Side-chain swaps in a minibinder against Marinitoga CheX

A helical glutamate stands out at this site on the chemotaxis phosphatase CheX from Marinitoga: it hydrogen-bonds to the backbone at the start of the first helix of a 70-residue minibinder. All structures and outcomes here are computed, and none rests on a binding measurement.

Target sequence: MERKKIIIGIKKSETVLRNLTGMDIIMEFDKLLISKLNNIINNKSYTLYQTAISKEKKWDFYFTMLSDEFLKFLALVEHYSQIDTIEAEDVLDSFLEIGNIICGNVISVLTSGHNEVKFAIPILLKSSEIKSLTVNAIKIKFEVKETDITGYLLFAFNEGDRNVY

Starting binder: SLKIVERNFKRALDEAKNEGDDEKEQEVIEKMVNISQGFRPEQKKELADFLEKYDPEVLEKFLKTEKEMQ

Predicted structure:
Amino acid sequence: MERKKIIIGIKKSETVLRNLTGMDIIMEFDKLLISKLNNIINNKSYTLYQTAISKEKKWDFYFTMLSDEFLKFLALVEHYSQIDTIEAEDVLDSFLEIGNIICGNVISVLTSGHNEVKFAIPILLKSSEIKSLTVNAIKIKFEVKETDITGYLLFAFNEGDRNVY
Amino acid sequence: SLKIVERNFKRALDEAKNEGDDEKEQEVIEKMVNISQGFRPEQKKELADFLEKYDPEVLEKFLKTEKEMQ
Repeated sequence: MERKKIIIGIKKSETVLRNLTGMDIIMEFDKLLISKLNNIINNKSYTLYQTAISKEKKWDFYFTMLSDEFLKFLALVEHYSQIDTIEAEDVLDSFLEIGNIICGNVISVLTSGHNEVKFAIPILLKSSEIKSLTVNAIKIKFEVKETDITGYLLFAFNEGDRNVY
Repeated sequence: SLKIVERNFKRALDEAKNEGDDEKEQEVIEKMVNISQGFRPEQKKELADFLEKYDPEVLEKFLKTEKEMQ
């Protein structure tokens, strides 16, 4: 596990979001743990799921919010006037787009050094539908300065060897 | 999709064009290149399609800048 690479991917995502939104966004690596994914996710939320494959390896990637504060951020990005009552369903398209951008920077770092990596199109899963599986889970602190938006995001993954030939 | 990306960069590019400010335009292009470095091939294609529709000269500047920043 390359903890340094993960921190680099998170920092790139922070810079990308600042450039995209003009907001003073902070994303900080909080912790890395091995856990059952369904024990640590919010069942009332959605999870972005994506796979990547190379000749040697297969990755499953999961991204979700652990707190509803990220919904308020997405509502600000979409210029909604009432952000305190936003539900996940109101911002699914924005969650998919922004989540994909965040994940792309972390996934790029994790898959670097592997040739011909193919990526599936990300999909949204309802978090309650995710089966029990063991993952490497990265908890990320998320803040928008000059607001009261602060919370946590989760980026999780597992790696498997792939049968080649 | 790249709806947020396209909306925000169209606004910034339009502003630079309205002011006739080539340096501001190049700063926006550099931000787009930075954002796109984490894109997957389908996202890169979507961005290129957006830029070609917007202004083929901007697409050319984007591709040149992308090469220079690699």

That glutamate, target Glu97, engages binder Lys3, Ile4 and Val5. Binder Ile35, in helix 2, rests against target Val16, Asn19 and Leu20. Each design is built on the running best, initially the starting binder, and compared with it. Swaps always refer to the binder.

Our calculations indicate that p.Ala12Arg disfavors complex formation. Ala12, in helix 1, has no lasting target contact, and the arginine variant cannot be placed reliably. A long, charged side chain may be unwelcome near target Leu20.

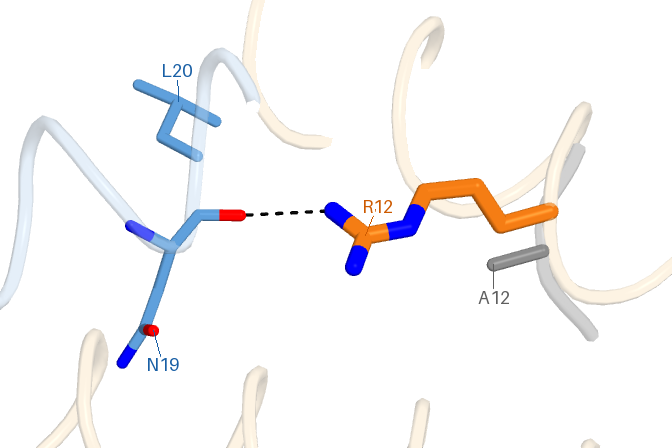
The swap p.Ala12Arg near target Asn19 and Leu20, with the old side chain gray, the new one orange and target residues blue. In every panel, a dashed line is a polar contact in that particular model; the text counts only contacts that most of the models share.

With p.Arg7Leu + p.Arg40Tyr, the binder is predicted to grip the target worse. In helix 1, Arg7 forms a salt bridge with target Glu78 and bonds to the Val77 backbone. Loop residue Arg40 hydrogen-bonds to target Gln50 and Asn100. The variant's position is uncertain, and either lost arginine could be responsible.

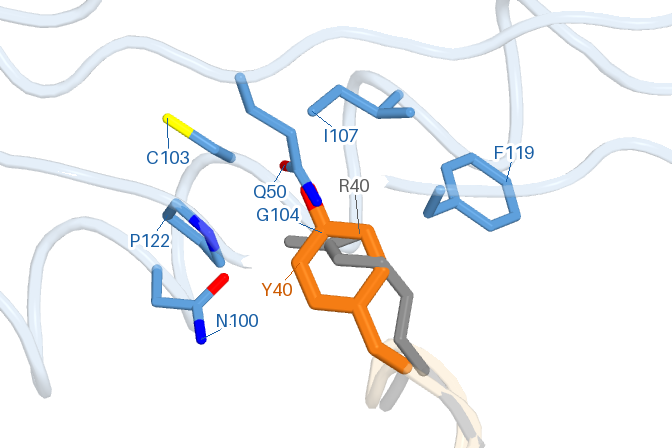
The swap p.Arg40Tyr, overlaid on the earlier pose, near target Gln50, Asn100 and Phe119.

With p.Asn34Thr + p.Phe39Tyr in place, predicted binding falls. Asn34, in helix 2, grazes target Val16 and Asn19, whereas threonine grazes only Asn19. Loop residue Phe39 brushes target Ile101, which tyrosine does not reliably reach. Such marginal losses explain little.

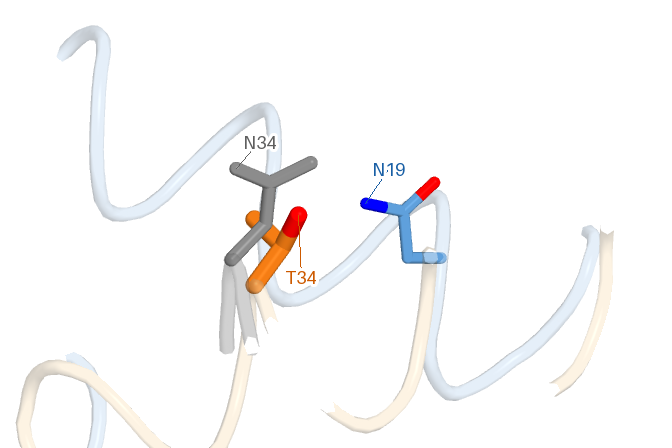
The swap p.Asn34Thr beside target Asn19.

Once p.Val5Ala + p.Phe9Arg is made, the binder is expected to hold far more loosely than the running best. Val5 leans on target Leu20 and Phe9 skims it, both from helix 1. No dependable complex emerges, and this design cannot separate the effect of trimming one hydrophobic residue from that of replacing the other with a charge.

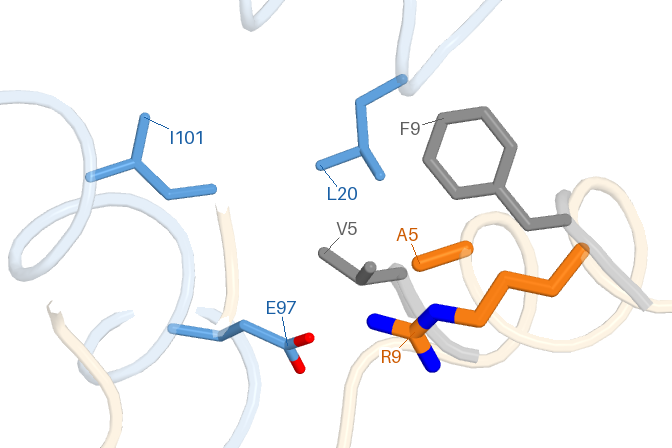
The swaps p.Val5Ala + p.Phe9Arg near target Leu20, Glu97 and Ile101.

Our calculations indicate that p.Asn34Tyr + p.Arg40Gln favors complex formation, and this design becomes the running best. Tyr34 lies against target Thr15 and Val16, where asparagine made only glancing contact. Gln40 gives up the arginine's hydrogen bonds and just brushes target Gln50 and Phe119. The ring's broader surface plausibly outweighs that loss, although neither swap is tested alone.

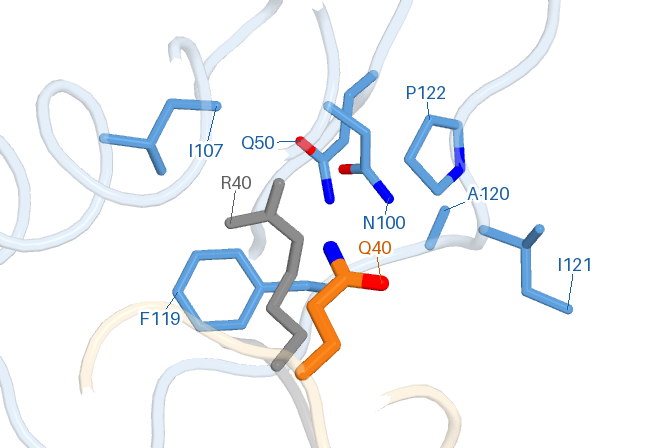
The swap p.Arg40Gln near target Gln50, Asn100 and Phe119.

With p.Arg7Leu, the modelled grip is far worse. Leucine can replace neither the salt bridge to target Glu78 nor the bond to the Val77 backbone, and it finds no stable partner. Binder Asn8 also trades its bond to the target Leu20 backbone for simple packing, while binder Gln40 gains a bond to target Gln50. This single swap suggests that position 7 needs arginine's charge and reach.

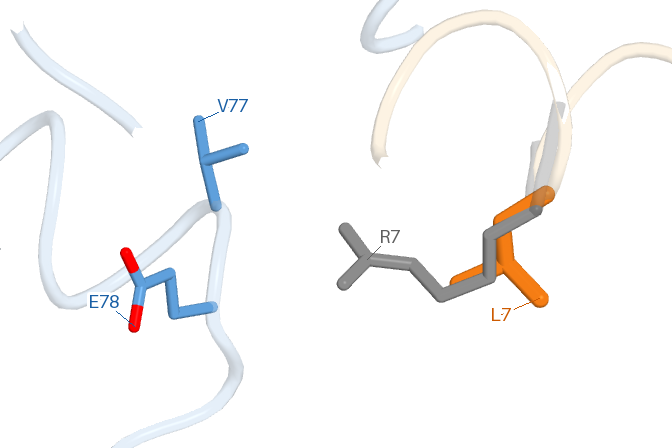
The swap p.Arg7Leu beside target Val77 and Glu78.

With p.Arg7Leu + p.Asn8Asp in place, predicted binding falls steeply, and the binder's position is unresolved. Besides removing the salt bridge, this design replaces the helix 1 amide that bonds to the target Leu20 backbone. Aspartate has no side-chain hydrogen to donate, but the leucine is already costly alone, so aspartate's share is unknown.

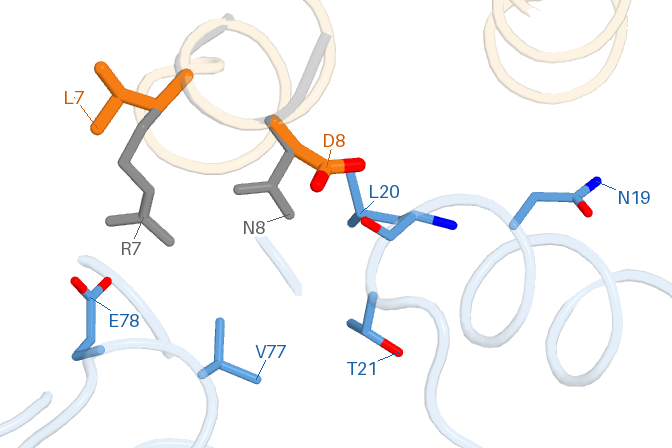
The swaps p.Arg7Leu + p.Asn8Asp, overlaid on the earlier pose, near target Leu20, Val77 and Glu78.

Once p.Gly38Tyr + p.Gln40Met is made, the binder is expected to hold more loosely than the running best. Gly38, in helix 2, skims target Gly104 and Asn105, whereas tyrosine presses against Asn105 and Ser108. Met40 settles against target Gln50, Ile107 and Phe119. Both positions gain packing, so the contacts do not explain the outcome.

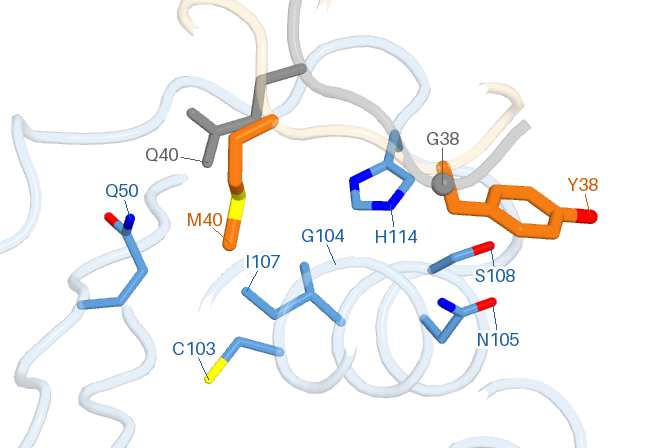
The swaps p.Gly38Tyr + p.Gln40Met near target Gln50, Asn105, Ile107 and Ser108.

Our calculations indicate that p.Ile4Phe + p.Ala12Phe strongly favors complex formation, and both swaps are carried forward. Like isoleucine, Phe4 sits among target Val77, Ser94, Glu97 and Ile98, but it exchanges Leu20 for Thr21 and Glu78. Phe12 covers target Leu20, Thr21 and Gly22, which alanine did not engage. Burying more nonpolar surface probably helps, though the credit cannot be divided.

Nearby, binder Arg7 and Asn8 release their bonds to the target backbone. Arg7 now leans on target Ile83, Asn8 bonds to target Ser81, and binder Arg11 bonds to the target Tyr80 backbone.

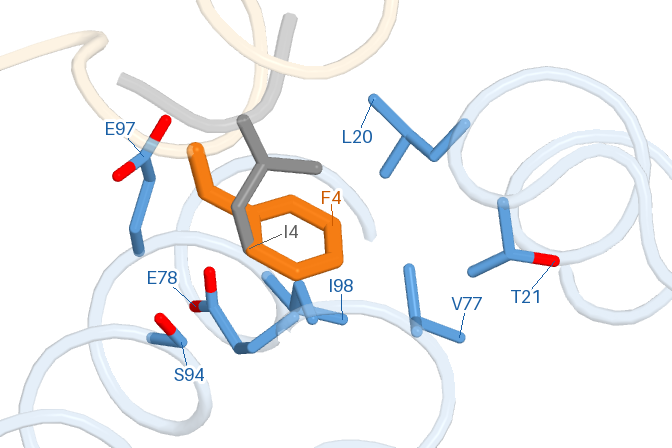
The swap p.Ile4Phe among target Leu20, Thr21, Val77, Glu78, Ser94, Glu97 and Ile98.

With p.Lys3Leu + p.Gln40Gly, the binder is predicted to grip far worse, and its placement is unreliable. Lys3 bonds to target Glu97 through its backbone, which leucine could in principle also do. In the running best, Gln40 bonds to the target Val117 backbone and rests on Phe119, and glycine has no side chain for either role.

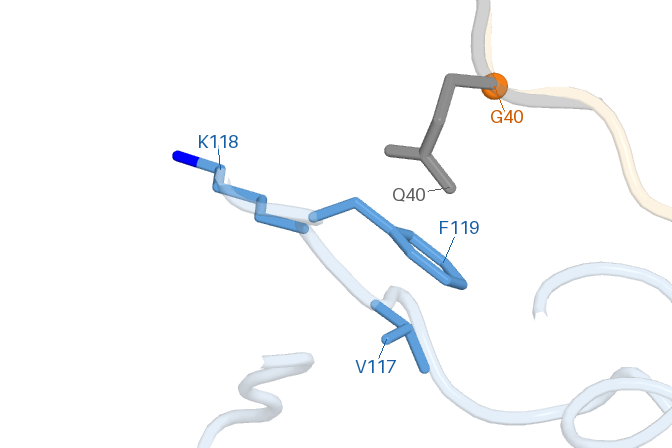
The swap p.Gln40Gly, overlaid on the earlier pose, beside target Val117, Lys118 and Phe119.

With p.Phe4His + p.Val5Asn in place, predicted binding drops sharply, with no trustworthy arrangement of the complex. Phe4 fills the pocket around target Val77 and Ile98, and Val5 touches target Leu20. Polar replacements are harder to strip of water, which may count against them on this partly hydrophobic surface.

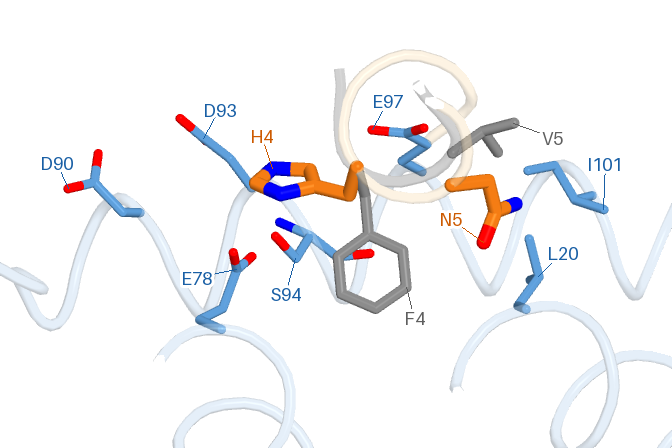
The swaps p.Phe4His + p.Val5Asn, overlaid on the earlier pose, near target Leu20, Ser94 and Glu97.

Once p.Gln40Ala is made, the binder is expected to hold far more loosely than the running best. Alanine reaches neither target Val117 nor Phe119, and binder Ile35 loses its backbone bond to target Asn105. Helix 1 contacts shift too, with Phe4 gaining target Leu20 and Arg7 moving from target Ile83 to Gln82. Glutamine's length and amide therefore appear to help secure the binder's loop.

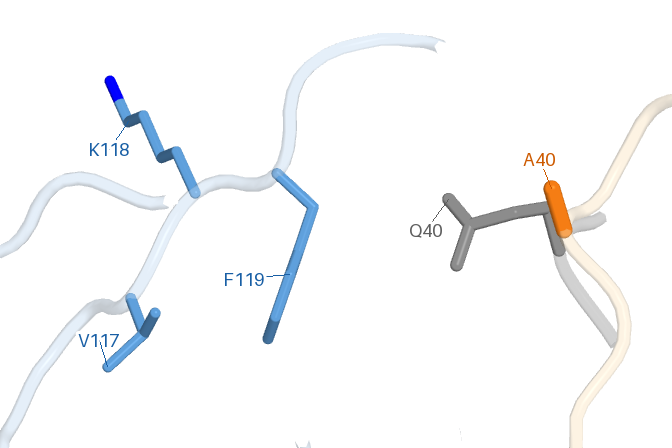
The swap p.Gln40Ala beside target Val117, Lys118 and Phe119.

Our calculations indicate that p.Tyr34His + p.Ile35Pro strongly disfavors complex formation. In the running best, Tyr34 lies on target Lys12 and Thr15 and hydrogen-bonds to that lysine, while Ile35 contacts target Asn19, Leu20 and Asn105. The variant has no well-defined placement. Proline may distort helix 2, and histidine offers less reach than tyrosine.

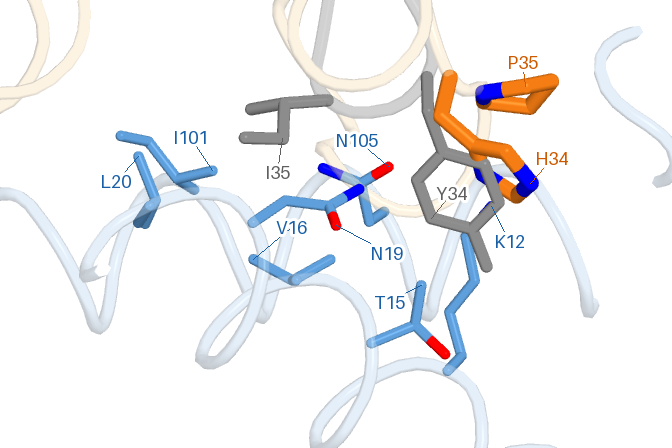
The swaps p.Tyr34His + p.Ile35Pro, overlaid on the earlier pose, near target Lys12, Thr15, Asn19, Leu20 and Asn105.

With p.Val5Ala, the modelled grip is better, and this design becomes the running best. Ala5 gives up contact with target Leu20 but keeps the backbone bond to Glu97. Binder Leu2 gains target Ile101, and binder Arg11 moves its bond from the backbone of target Tyr80 to that of Thr21. A small, helix-favoring residue may let helix 1 seat better. The earlier loss with p.Val5Ala + p.Phe9Arg may thus reflect the arginine, although that design also lacked Phe4 and Phe12.

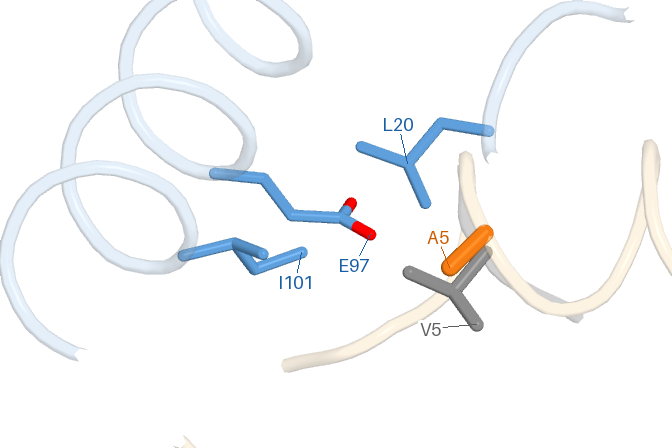
The swap p.Val5Ala near target Leu20, Glu97 and Ile101.

With p.Ala5Gly + p.Arg11Glu in place, predicted binding falls steeply, and the binder cannot be confidently positioned. Arg11, in helix 1, bonds to target Ser81 and the Thr21 backbone and lies against Tyr80. Glutamate is shorter, oppositely charged and unable to donate hydrogen bonds. Glycine could also loosen the helical turn that meets target Glu97.

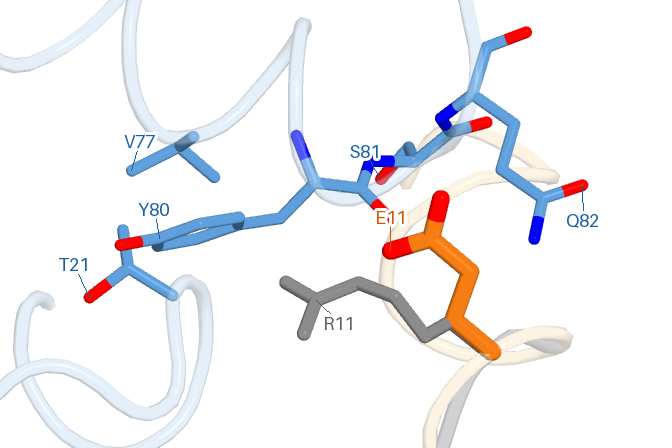
The swap p.Arg11Glu, overlaid on the earlier pose, near target Thr21, Tyr80 and Ser81.

Once p.Phe4Val + p.Gln37Val is made, the binder is expected to hold far more loosely than the running best. Val4 keeps target Ser94 and Glu97 but loses Thr21, Val77, Glu78 and Ile98. In helix 2, Val37 lacks the backbone bond that Gln37 made to target Ser108 and only grazes Lys12 and Asn105. Binder Leu2, Asn8 and Arg11 also lose contacts, while Tyr34 and Ile35 gain target Val16. An underfilled pocket is a likely contributor.

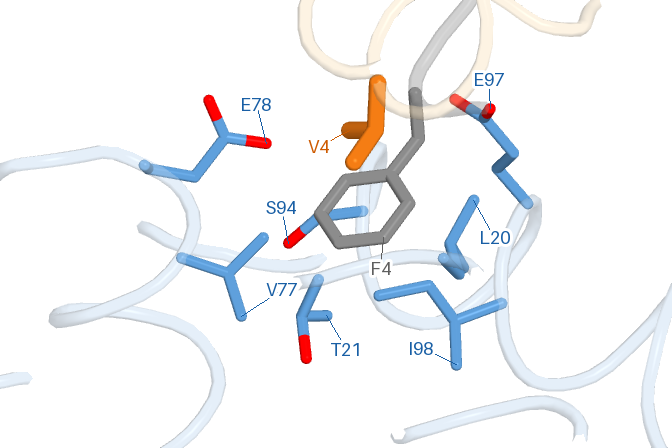
The swap p.Phe4Val among target Thr21, Val77, Glu78, Ser94, Glu97 and Ile98.

Our calculations indicate that p.Lys31Met + p.Ile35Phe strongly disfavors complex formation. In helix 2, Lys31 and Ile35 both lie against target Asn19, and Ile35 also meets Leu20. The variant docks differently, with Met31 on target Ile123 and Phe35 on target Tyr49 and Leu125. The ring may be too bulky for the original seat, but the swaps are not tested separately.

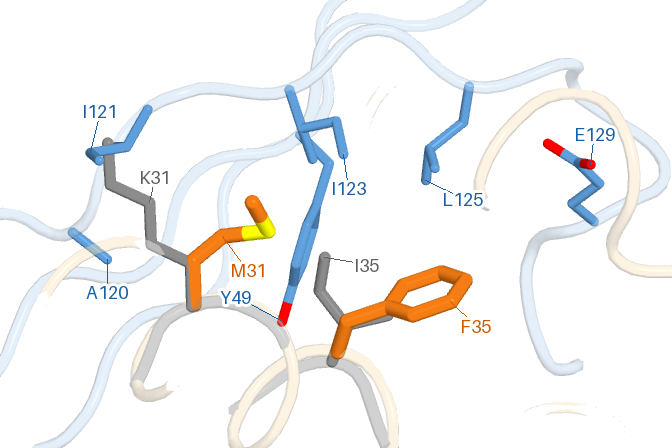
The swaps p.Lys31Met + p.Ile35Phe near target Tyr49, Ile123 and Leu125, with the old binder overlaid on the new pose.

The best design overall carries p.Ile4Phe + p.Val5Ala + p.Ala12Phe + p.Asn34Tyr + p.Arg40Gln. It is predicted to bind far better than the starting binder, through a confidently modelled interface.

Final binder: SLKFAERNFKRFLDEAKNEGDDEKEQEVIEKMVYISQGFQPEQKKELADFLEKYDPEVLEKFLKTEKEMQ

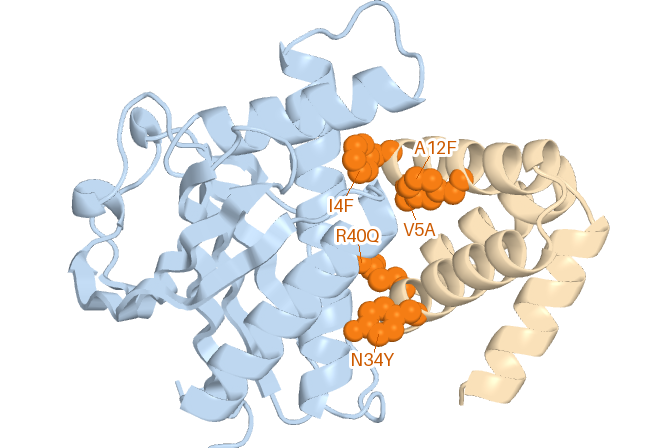
The final complex, with the target pale blue, the binder pale orange and side chains that differ from the start as orange spheres.

For this target, the predictions favor a first helix that presents the backbone of binder positions 3 to 5 to target Glu97, with alanine at 5. They favor aromatic rings at binder position 4, in the pocket by target Val77 and Ile98, at 12, over target Leu20 to Gly22, and at 34, against target Lys12 and Thr15, although each arrived with another swap. Single swaps support keeping binder Arg7 for target Glu78 and a long polar side chain, here glutamine, at 40 beside target Phe119. Paired swaps more tentatively support keeping binder Asn8 and Arg11 near target Ser81, and Ile35 against target Asn19 and Leu20.

The predictions disfavor leucine at binder position 7, arginine at 12 and alanine at 40. Small or polar residues at 4, arginine at 9, glutamate at 11 and proline or phenylalanine at 35 are also suspect, though seen only in combination. Added packing alone, as at binder positions 38 and 40, does not ensure better predicted binding.